# Designing a minibinder for an excisionase-family protein

How can a small binder cover a surface where greasy side chains sit beside charged ones and exposed backbone? Hiding hydrocarbon from water is favorable, but burying a polar group without a partner carries a cost. That is the problem posed by our target, an excisionase-family DNA binding domain-containing protein from Actinomycetes.

Here is the target: MPVSTLNRDELLQLPAMVDLATAARALGVGRTKAYELAKSGAFPCPVLRIGTTYRVRTADLLRLVGIERQQPGSEDPPARTDT

And here is our starting binder, 63 residues long: MGFKDLSKKEKKEYLKDDREFYRNMLSLMKSNPGISKKFIKKYKKNFKKYEKDLEAEIKKTPD

In silico complex, binder last:
Amino acid sequence: MPVSTLNRDELLQLPAMVDLATAARALGVGRTKAYELAKSGAFPCPVLRIGTTYRVRTADLLRLVGIERQQPGSEDPPARTDT
Amino acid sequence: MGFKDLSKKEKKEYLKDDREFYRNMLSLMKSNPGISKKFIKKYKKNFKKYEKDLEAEIKKTPD
Repeated sequence: MPVSTLNRDELLQLPAMVDLATAARALGVGRTKAYELAKSGAFPCPVLRIGTTYRVRTADLLRLVGIERQQPGSEDPPARTDT
Repeated sequence: MGFKDLSKKEKKEYLKDDREFYRNMLSLMKSNPGISKKFIKKYKKNFKKYEKDLEAEIKKTPD
């Protein structure tokens, strides 16, 4: 992989909150630019400031890039009627 | 090194990259019904202010 970005599978495995560096990788933007955008209020996702750190909700990243959680998992796969 | 330490040419290229990123993000937002129109409006406003600040810095940077 030539650029340190996150693919769809990696995005779906992120914790509920990520740091700004991880959010930047998800959007394909460099760390320095991401911090400048966040400080200016021009980051494309809501950014939470917690002390000296910035955090982004993974749900907001997924929504922005068009990855939706569609279906809950199957409830009873071994309960198939075939025997 | 921050933006202010860049040459005028480098600053222009930096802003060109910012505009392209902005256009891409705006396009994603507009095609996604899960993104509120209030957020899109705020994002445009914030980027416009950021863009003006960078343009002013470029204008006052010697060649």

Every structure and binding outcome here comes from computation rather than experiment. Swaps are always in the binder, and the partners they touch belong to the target.

1. Consider Gly2→Pro + Phe39→Tyr. Gly2 has no steady partner, while Phe39, on helix 2, rests against target Pro44, Cys45 and Pro46. Predicted binding improves, and we keep both swaps. Tyr39 hydrogen-bonds to the Pro44 backbone, and binder Leu28 now reaches target Leu64 and Val65. The hydroxyl plausibly satisfies exposed backbone, though Pro2 may contribute too.

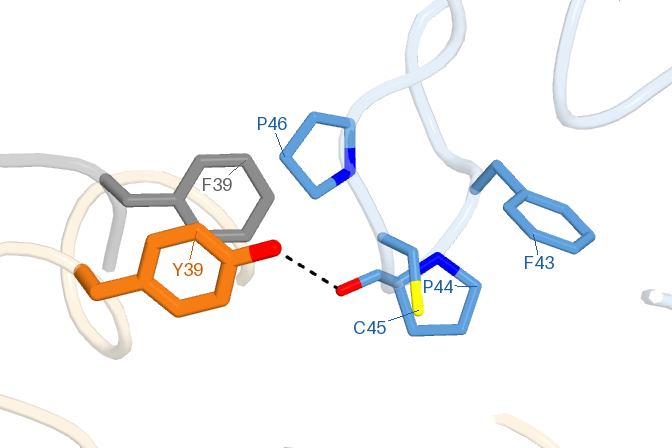
Phe39→Tyr beside target Pro44, Cys45 and Pro46, with the old side chain gray, the new one orange and target residues blue. Throughout, dashed lines are the polar contacts of just the one model drawn; the text goes by what most predictions agree on, which may be fewer bonds.

2. Next comes Phe21→Met + Tyr43→Arg. Phe21, on helix 1, nestles among target Leu27, Val29, Leu37 and Pro44; Tyr43, on helix 2, meets Phe43 and Pro44. When these swaps enter the best design so far, predicted binding declines sharply, and we drop them. No reliable bound arrangement emerges, perhaps because two rings covering hydrophobic surface are gone.

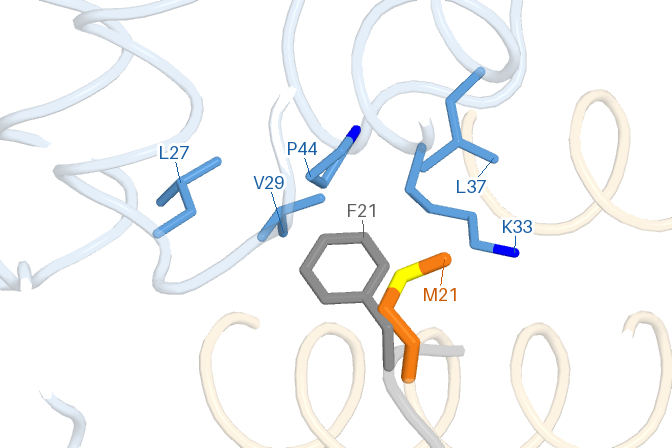
Phe21→Met among target Leu27, Val29, Leu37 and Pro44.

3. Now take Tyr14→Trp + Gly34→Ser. Tyr14, on helix 1, meets target Lys33 through packing and a backbone hydrogen bond; loop residue Gly34 grazes Arg63. Carrying these swaps, the modelled complex appears more stable, so both stay. Trp14 adds contact with target Thr32 and Glu36, and Ser34 settles against Arg63. Either could help by covering more surface.

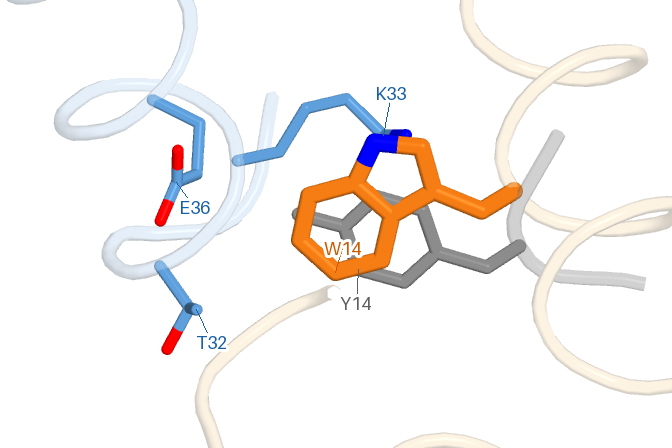
Tyr14→Trp beside target Thr32, Lys33 and Glu36.

4. In Asp18→Met + Asn32→Arg, we replace a helix 1 aspartate salt-bridged to target Lys33 and a loop asparagine hydrogen-bonded to the Arg63 backbone. The variant is predicted to bind more strongly, and becomes the best design so far. Met18 lies against target Lys33 and Leu37, while binder Asp17 takes over the salt bridge. Arg32 bonds to the backbone of target Arg63, Leu64 and Val65 and touches Gly66. The gain could reflect packing, hydrogen bonding or both.

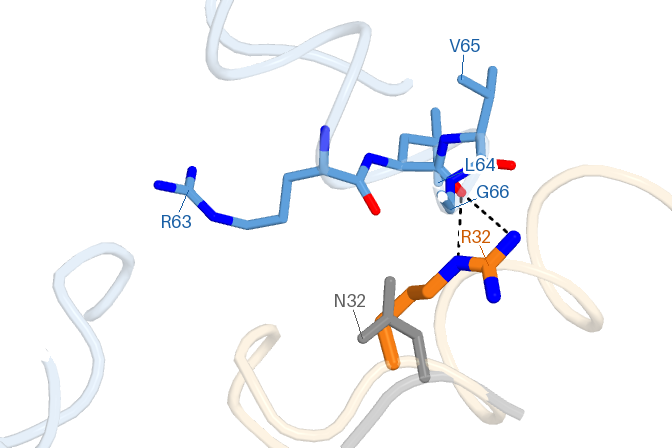
Asn32→Arg beside target Arg63 through Gly66.

5. Consider Arg32→Asn + Lys41→Arg, which replaces that backbone-binding arginine and a helix 2 lysine with no steady partner. Predicted binding is about unchanged, so we keep neither. Asn32 bonds only to the target's Arg63 backbone. Arginine's extra bonds apparently add little, hinting that Met18 matters more in variant 4.

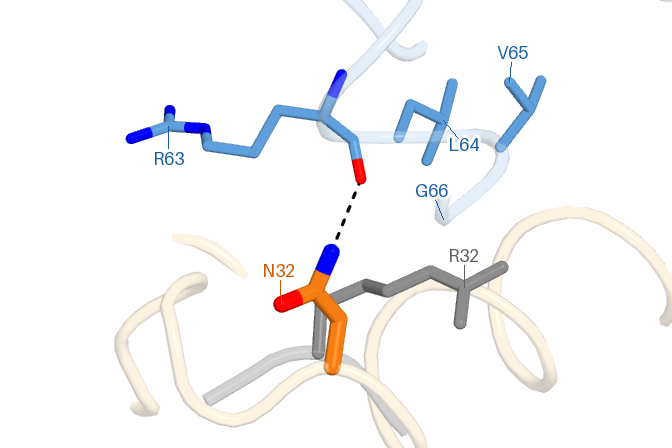
Arg32→Asn beside target Arg63 through Gly66.

6. With Leu28→Met + Arg32→Val, we change a helix 1 leucine touching target Leu64, along with the same arginine. When these swaps are introduced, predicted binding declines, and we discard them. Met28 reaches target Leu64 and Val65, but Val32 only brushes Arg63 and Leu64. Valine's side chain cannot hydrogen-bond, a likely cost here.

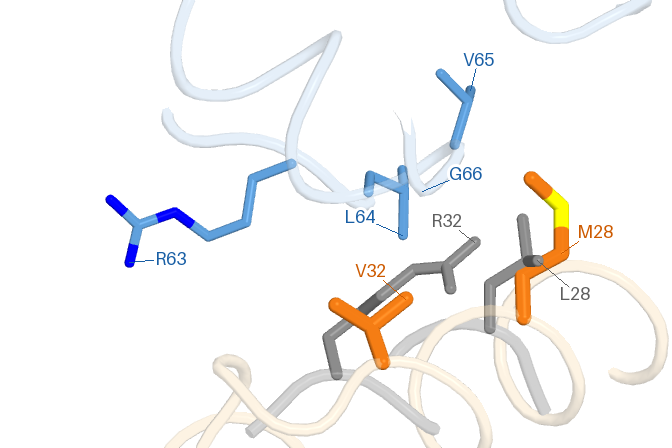
Leu28→Met + Arg32→Val near target Arg63 through Gly66.

7. What about Arg32→Asn + Asn46→Ser? Arg32 holds the target backbone from Arg63 to Val65; Asn46, on helix 2, touches Gly41 and bonds to its backbone. The modelled complex appears about as stable as the best design so far, which we retain. Asn32 and Ser46 still bond to the backbone of target Arg63 and Gly41 respectively, suggesting that smaller polar groups suffice.

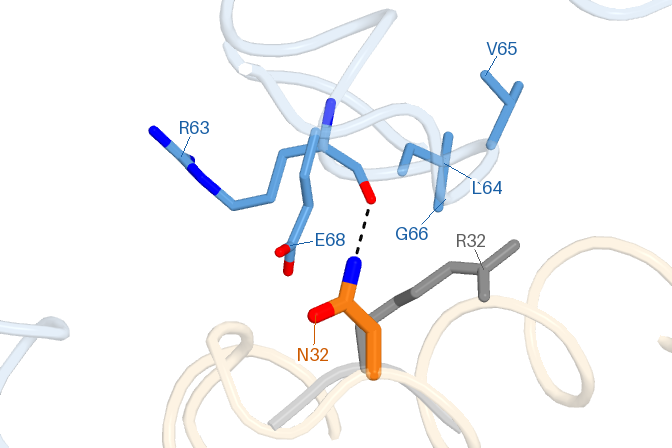
Arg32→Asn near target Arg63 through Gly66 and Glu68.

8. Arg32→Met + Asn46→Thr changes the same partners of the target backbone. This variant is predicted to bind far less strongly, and we set it aside. Its placement is too uncertain to assign contacts. Methionine lacks a side-chain hydrogen-bond donor, and threonine's branching may suit the helix poorly; either could be responsible.

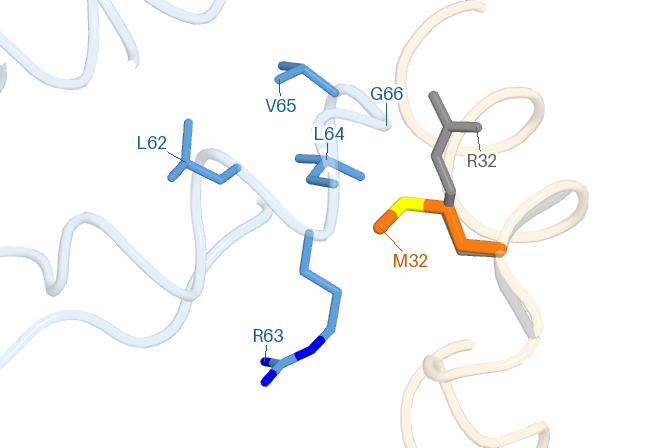
Arg32→Met, laid onto the earlier design's pose, near target Leu62 through Gly66.

9. Consider Asp17→Ser + Phe47→Tyr. Asp17, on helix 1, salt-bridges target Lys33, while Phe47, on helix 2, skims Leu37 and Ala42. The pair leaves predicted binding roughly alone and is not adopted. Ser17 hardly reaches Lys33, and Tyr47 only grazes Ala42. The salt bridge seems dispensable, perhaps because water competes for those charges.

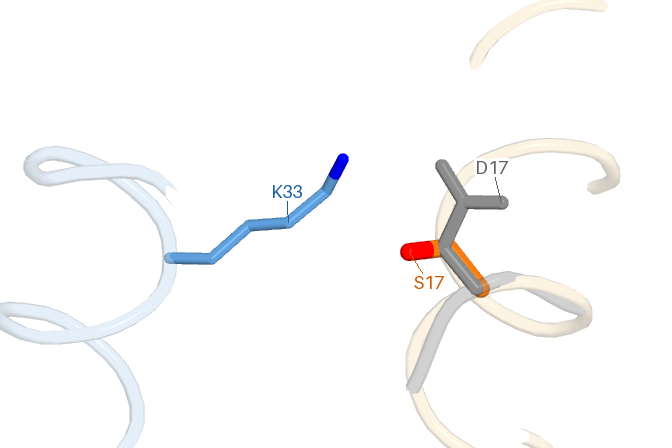
Asp17→Ser beside target Lys33.

10. Now take Met18→Asp + Asn46→Ile. Met18 lies against target Lys33 and Leu37, and Asn46 bonds to the Gly41 backbone. When both change, predicted binding falls steeply, so neither swap stays. There is no trustworthy pose to inspect. Earlier designs accommodate Asp18, so suspicion leans toward isoleucine, branched and nonpolar, although losing methionine may also hurt.

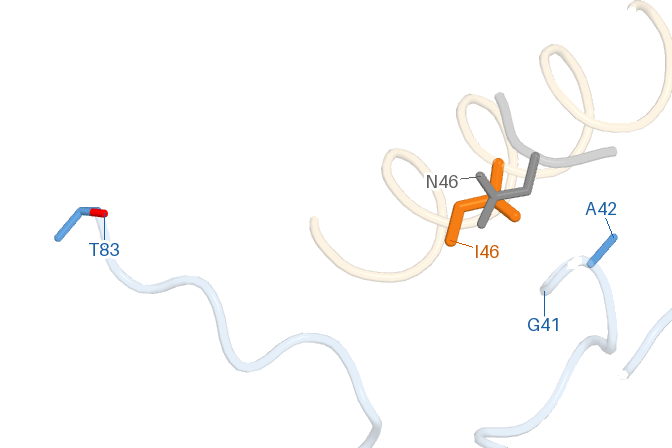
Asn46→Ile near target Gly41, Ala42 and Thr83.

11. Asp17→Val + Asn46→Gln alters the partners of target Lys33 and Gly41. Carrying these swaps, the modelled complex appears far less stable, and we leave them behind. Its geometry is uncertain. Glutamine keeps the amide but may be too long, while valine may weaken helix 1.

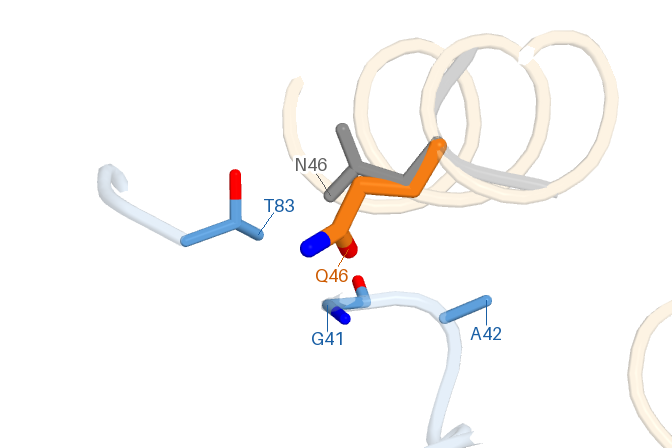
Asn46→Gln, laid onto the earlier design's pose, near target Gly41, Ala42 and Thr83.

12. In the loop, Arg32→Phe + Ile35→Val replaces the backbone-binding arginine and an isoleucine resting on target Arg63 and Leu64. The variant is expected to bind much more weakly, and is dropped. Phe32 touches target Val65 and Gly66 without hydrogen bonds, and Val35 scarcely reaches Arg63. The loop probably suffers from losing polar anchoring and packing together.

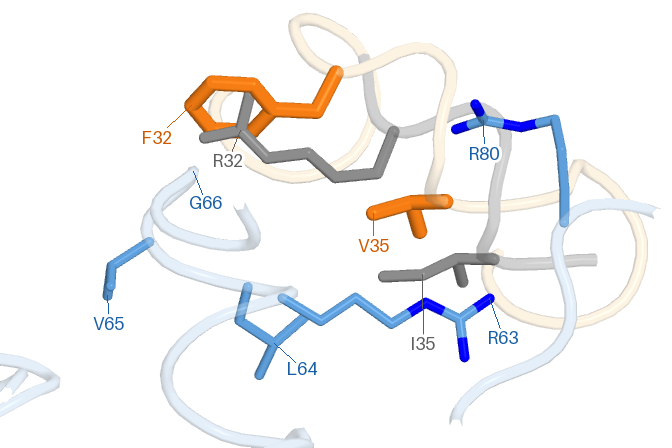
Arg32→Phe + Ile35→Val near target Arg63 through Gly66.

13. Consider Phe21→Ser + Met25→Ile, both on helix 1. The old residues share target Leu27 and Pro44, and Phe21 also meets Val29 and Leu37. Predicted binding worsens greatly, and we keep neither. No dependable placement emerges, but serine is presumably too small and polar for this patch; isoleucine's share is unknown.

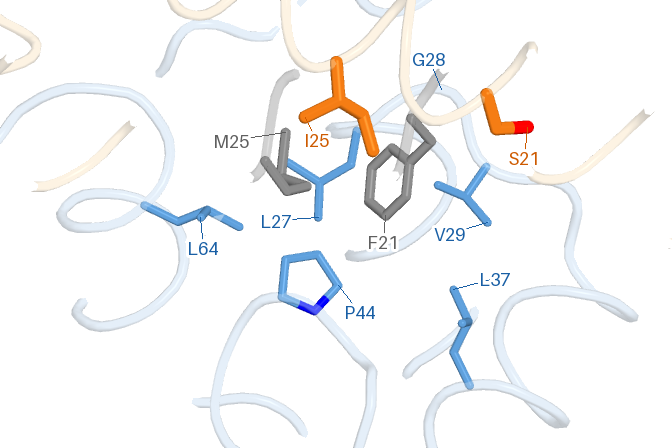
Phe21→Ser + Met25→Ile among target Leu27, Val29, Leu37 and Pro44.

14. Next is Met29→Phe + Phe47→Tyr. Met29, on helix 1, touches target Pro44, and Phe47 skims Leu37 and Ala42. When these swaps go in, predicted binding drops sharply, so we discard them. Phe29 touches target Pro44 and Leu64, Tyr47 grazes Ala42, and binder Tyr43 and Asn46 lose packing against target Phe43 and Gly41. Since variant 9 tolerates Tyr47, the bulkier Phe29 may be disturbing the fit.

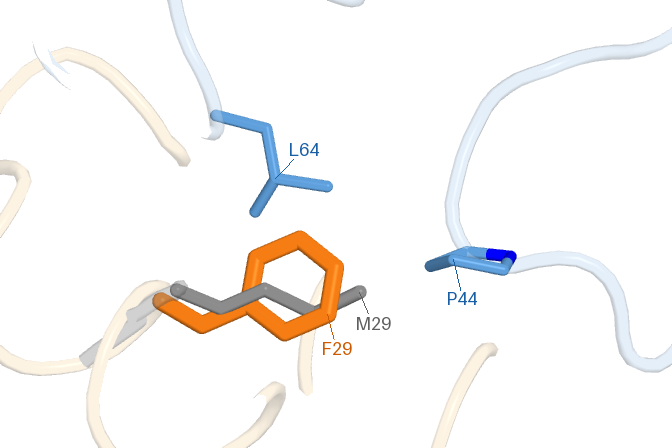
Met29→Phe beside target Pro44 and Leu64.

15. With Leu28→Ala + Phe47→Gln, we exchange the leucine against target Leu64 and the ring near Leu37 and Ala42. The modelled complex appears much less stable than the best design so far, which stands. The binder's position is unresolved. Removing hydrophobic bulk might weaken the interface or the binder's own fold.

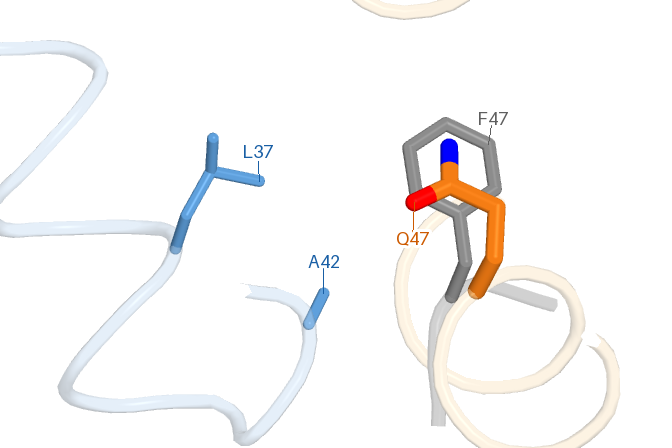
Phe47→Gln near target Leu37 and Ala42.

16. Arg32→Asp + Phe47→Leu changes the arginine holding target Arg63 through Val65 and that same lightly touching ring. The variant is predicted to bind far more weakly, and is not kept. No convincing pose results. Aspartate cannot donate hydrogen bonds to backbone carbonyls and may repel them, though losing the ring could matter too.

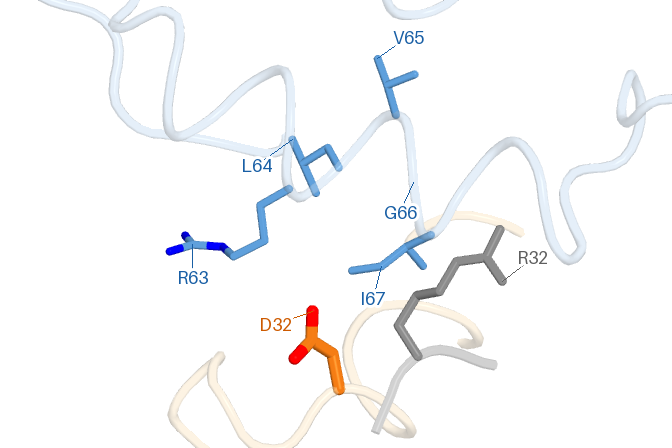
Arg32→Asp near target Arg63 through Ile67.

17. Consider Phe21→Val + Leu28→Asn. Phe21 covers the target's patch around Val29 and Leu37, and Leu28 meets Leu64. Predicted binding becomes far worse, and we drop the pair. Val21 merely brushes Val29, and Asn28 hardly meets Leu64. Lost hydrophobic packing probably outweighs new contacts elsewhere, including a hydrogen bond from binder Ser34 to target Glu68.

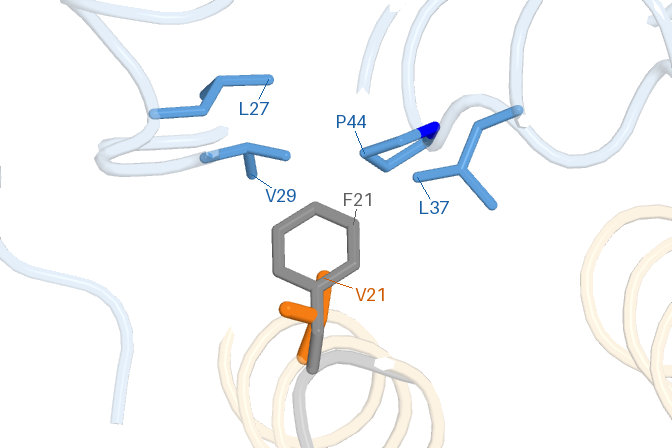
Phe21→Val among target Leu27, Val29, Leu37 and Pro44.

The overall best is variant 4, carrying Gly2→Pro + Tyr14→Trp + Asp18→Met + Asn32→Arg + Gly34→Ser + Phe39→Tyr. It is predicted to bind far better than the start, with a confidently modelled interface.

Here is its sequence: MPFKDLSKKEKKEWLKDMREFYRNMLSLMKSRPSISKKYIKKYKKNFKKYEKDLEAEIKKTPD

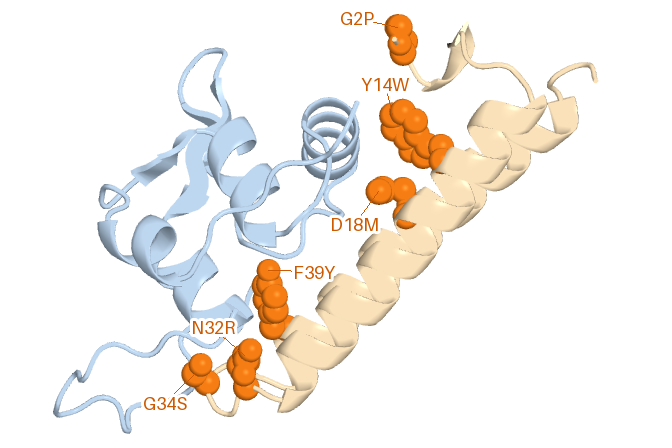
The whole final complex, with the target pale blue, the binder pale orange and side chains that differ from the start as orange spheres.

So what does this target want? The predictions favor hydrophobic cover for its Leu27, Val29, Leu37, Pro44 and Leu64, supplied by the binder's aromatic Phe21 and Tyr43, with Met18, Met25, Leu28, Met29 and Ile35 around them. Binder Trp14 spreads a broad ring over target Thr32, Lys33 and Glu36, while the nearby salt bridge seems optional.

They also favor hydrogen-bond donors facing the target's backbone: tyrosine at binder position 39, arginine or asparagine at 32, and asparagine or serine at 46. Because the swaps come in pairs, individual blame remains tentative. Still, the predictions argue against shrinking binder Phe21 or Leu28, adding a ring at 29, removing one at 43 or 47, placing nonpolar or acidic residues at 32, and using longer or beta-branched side chains at 46.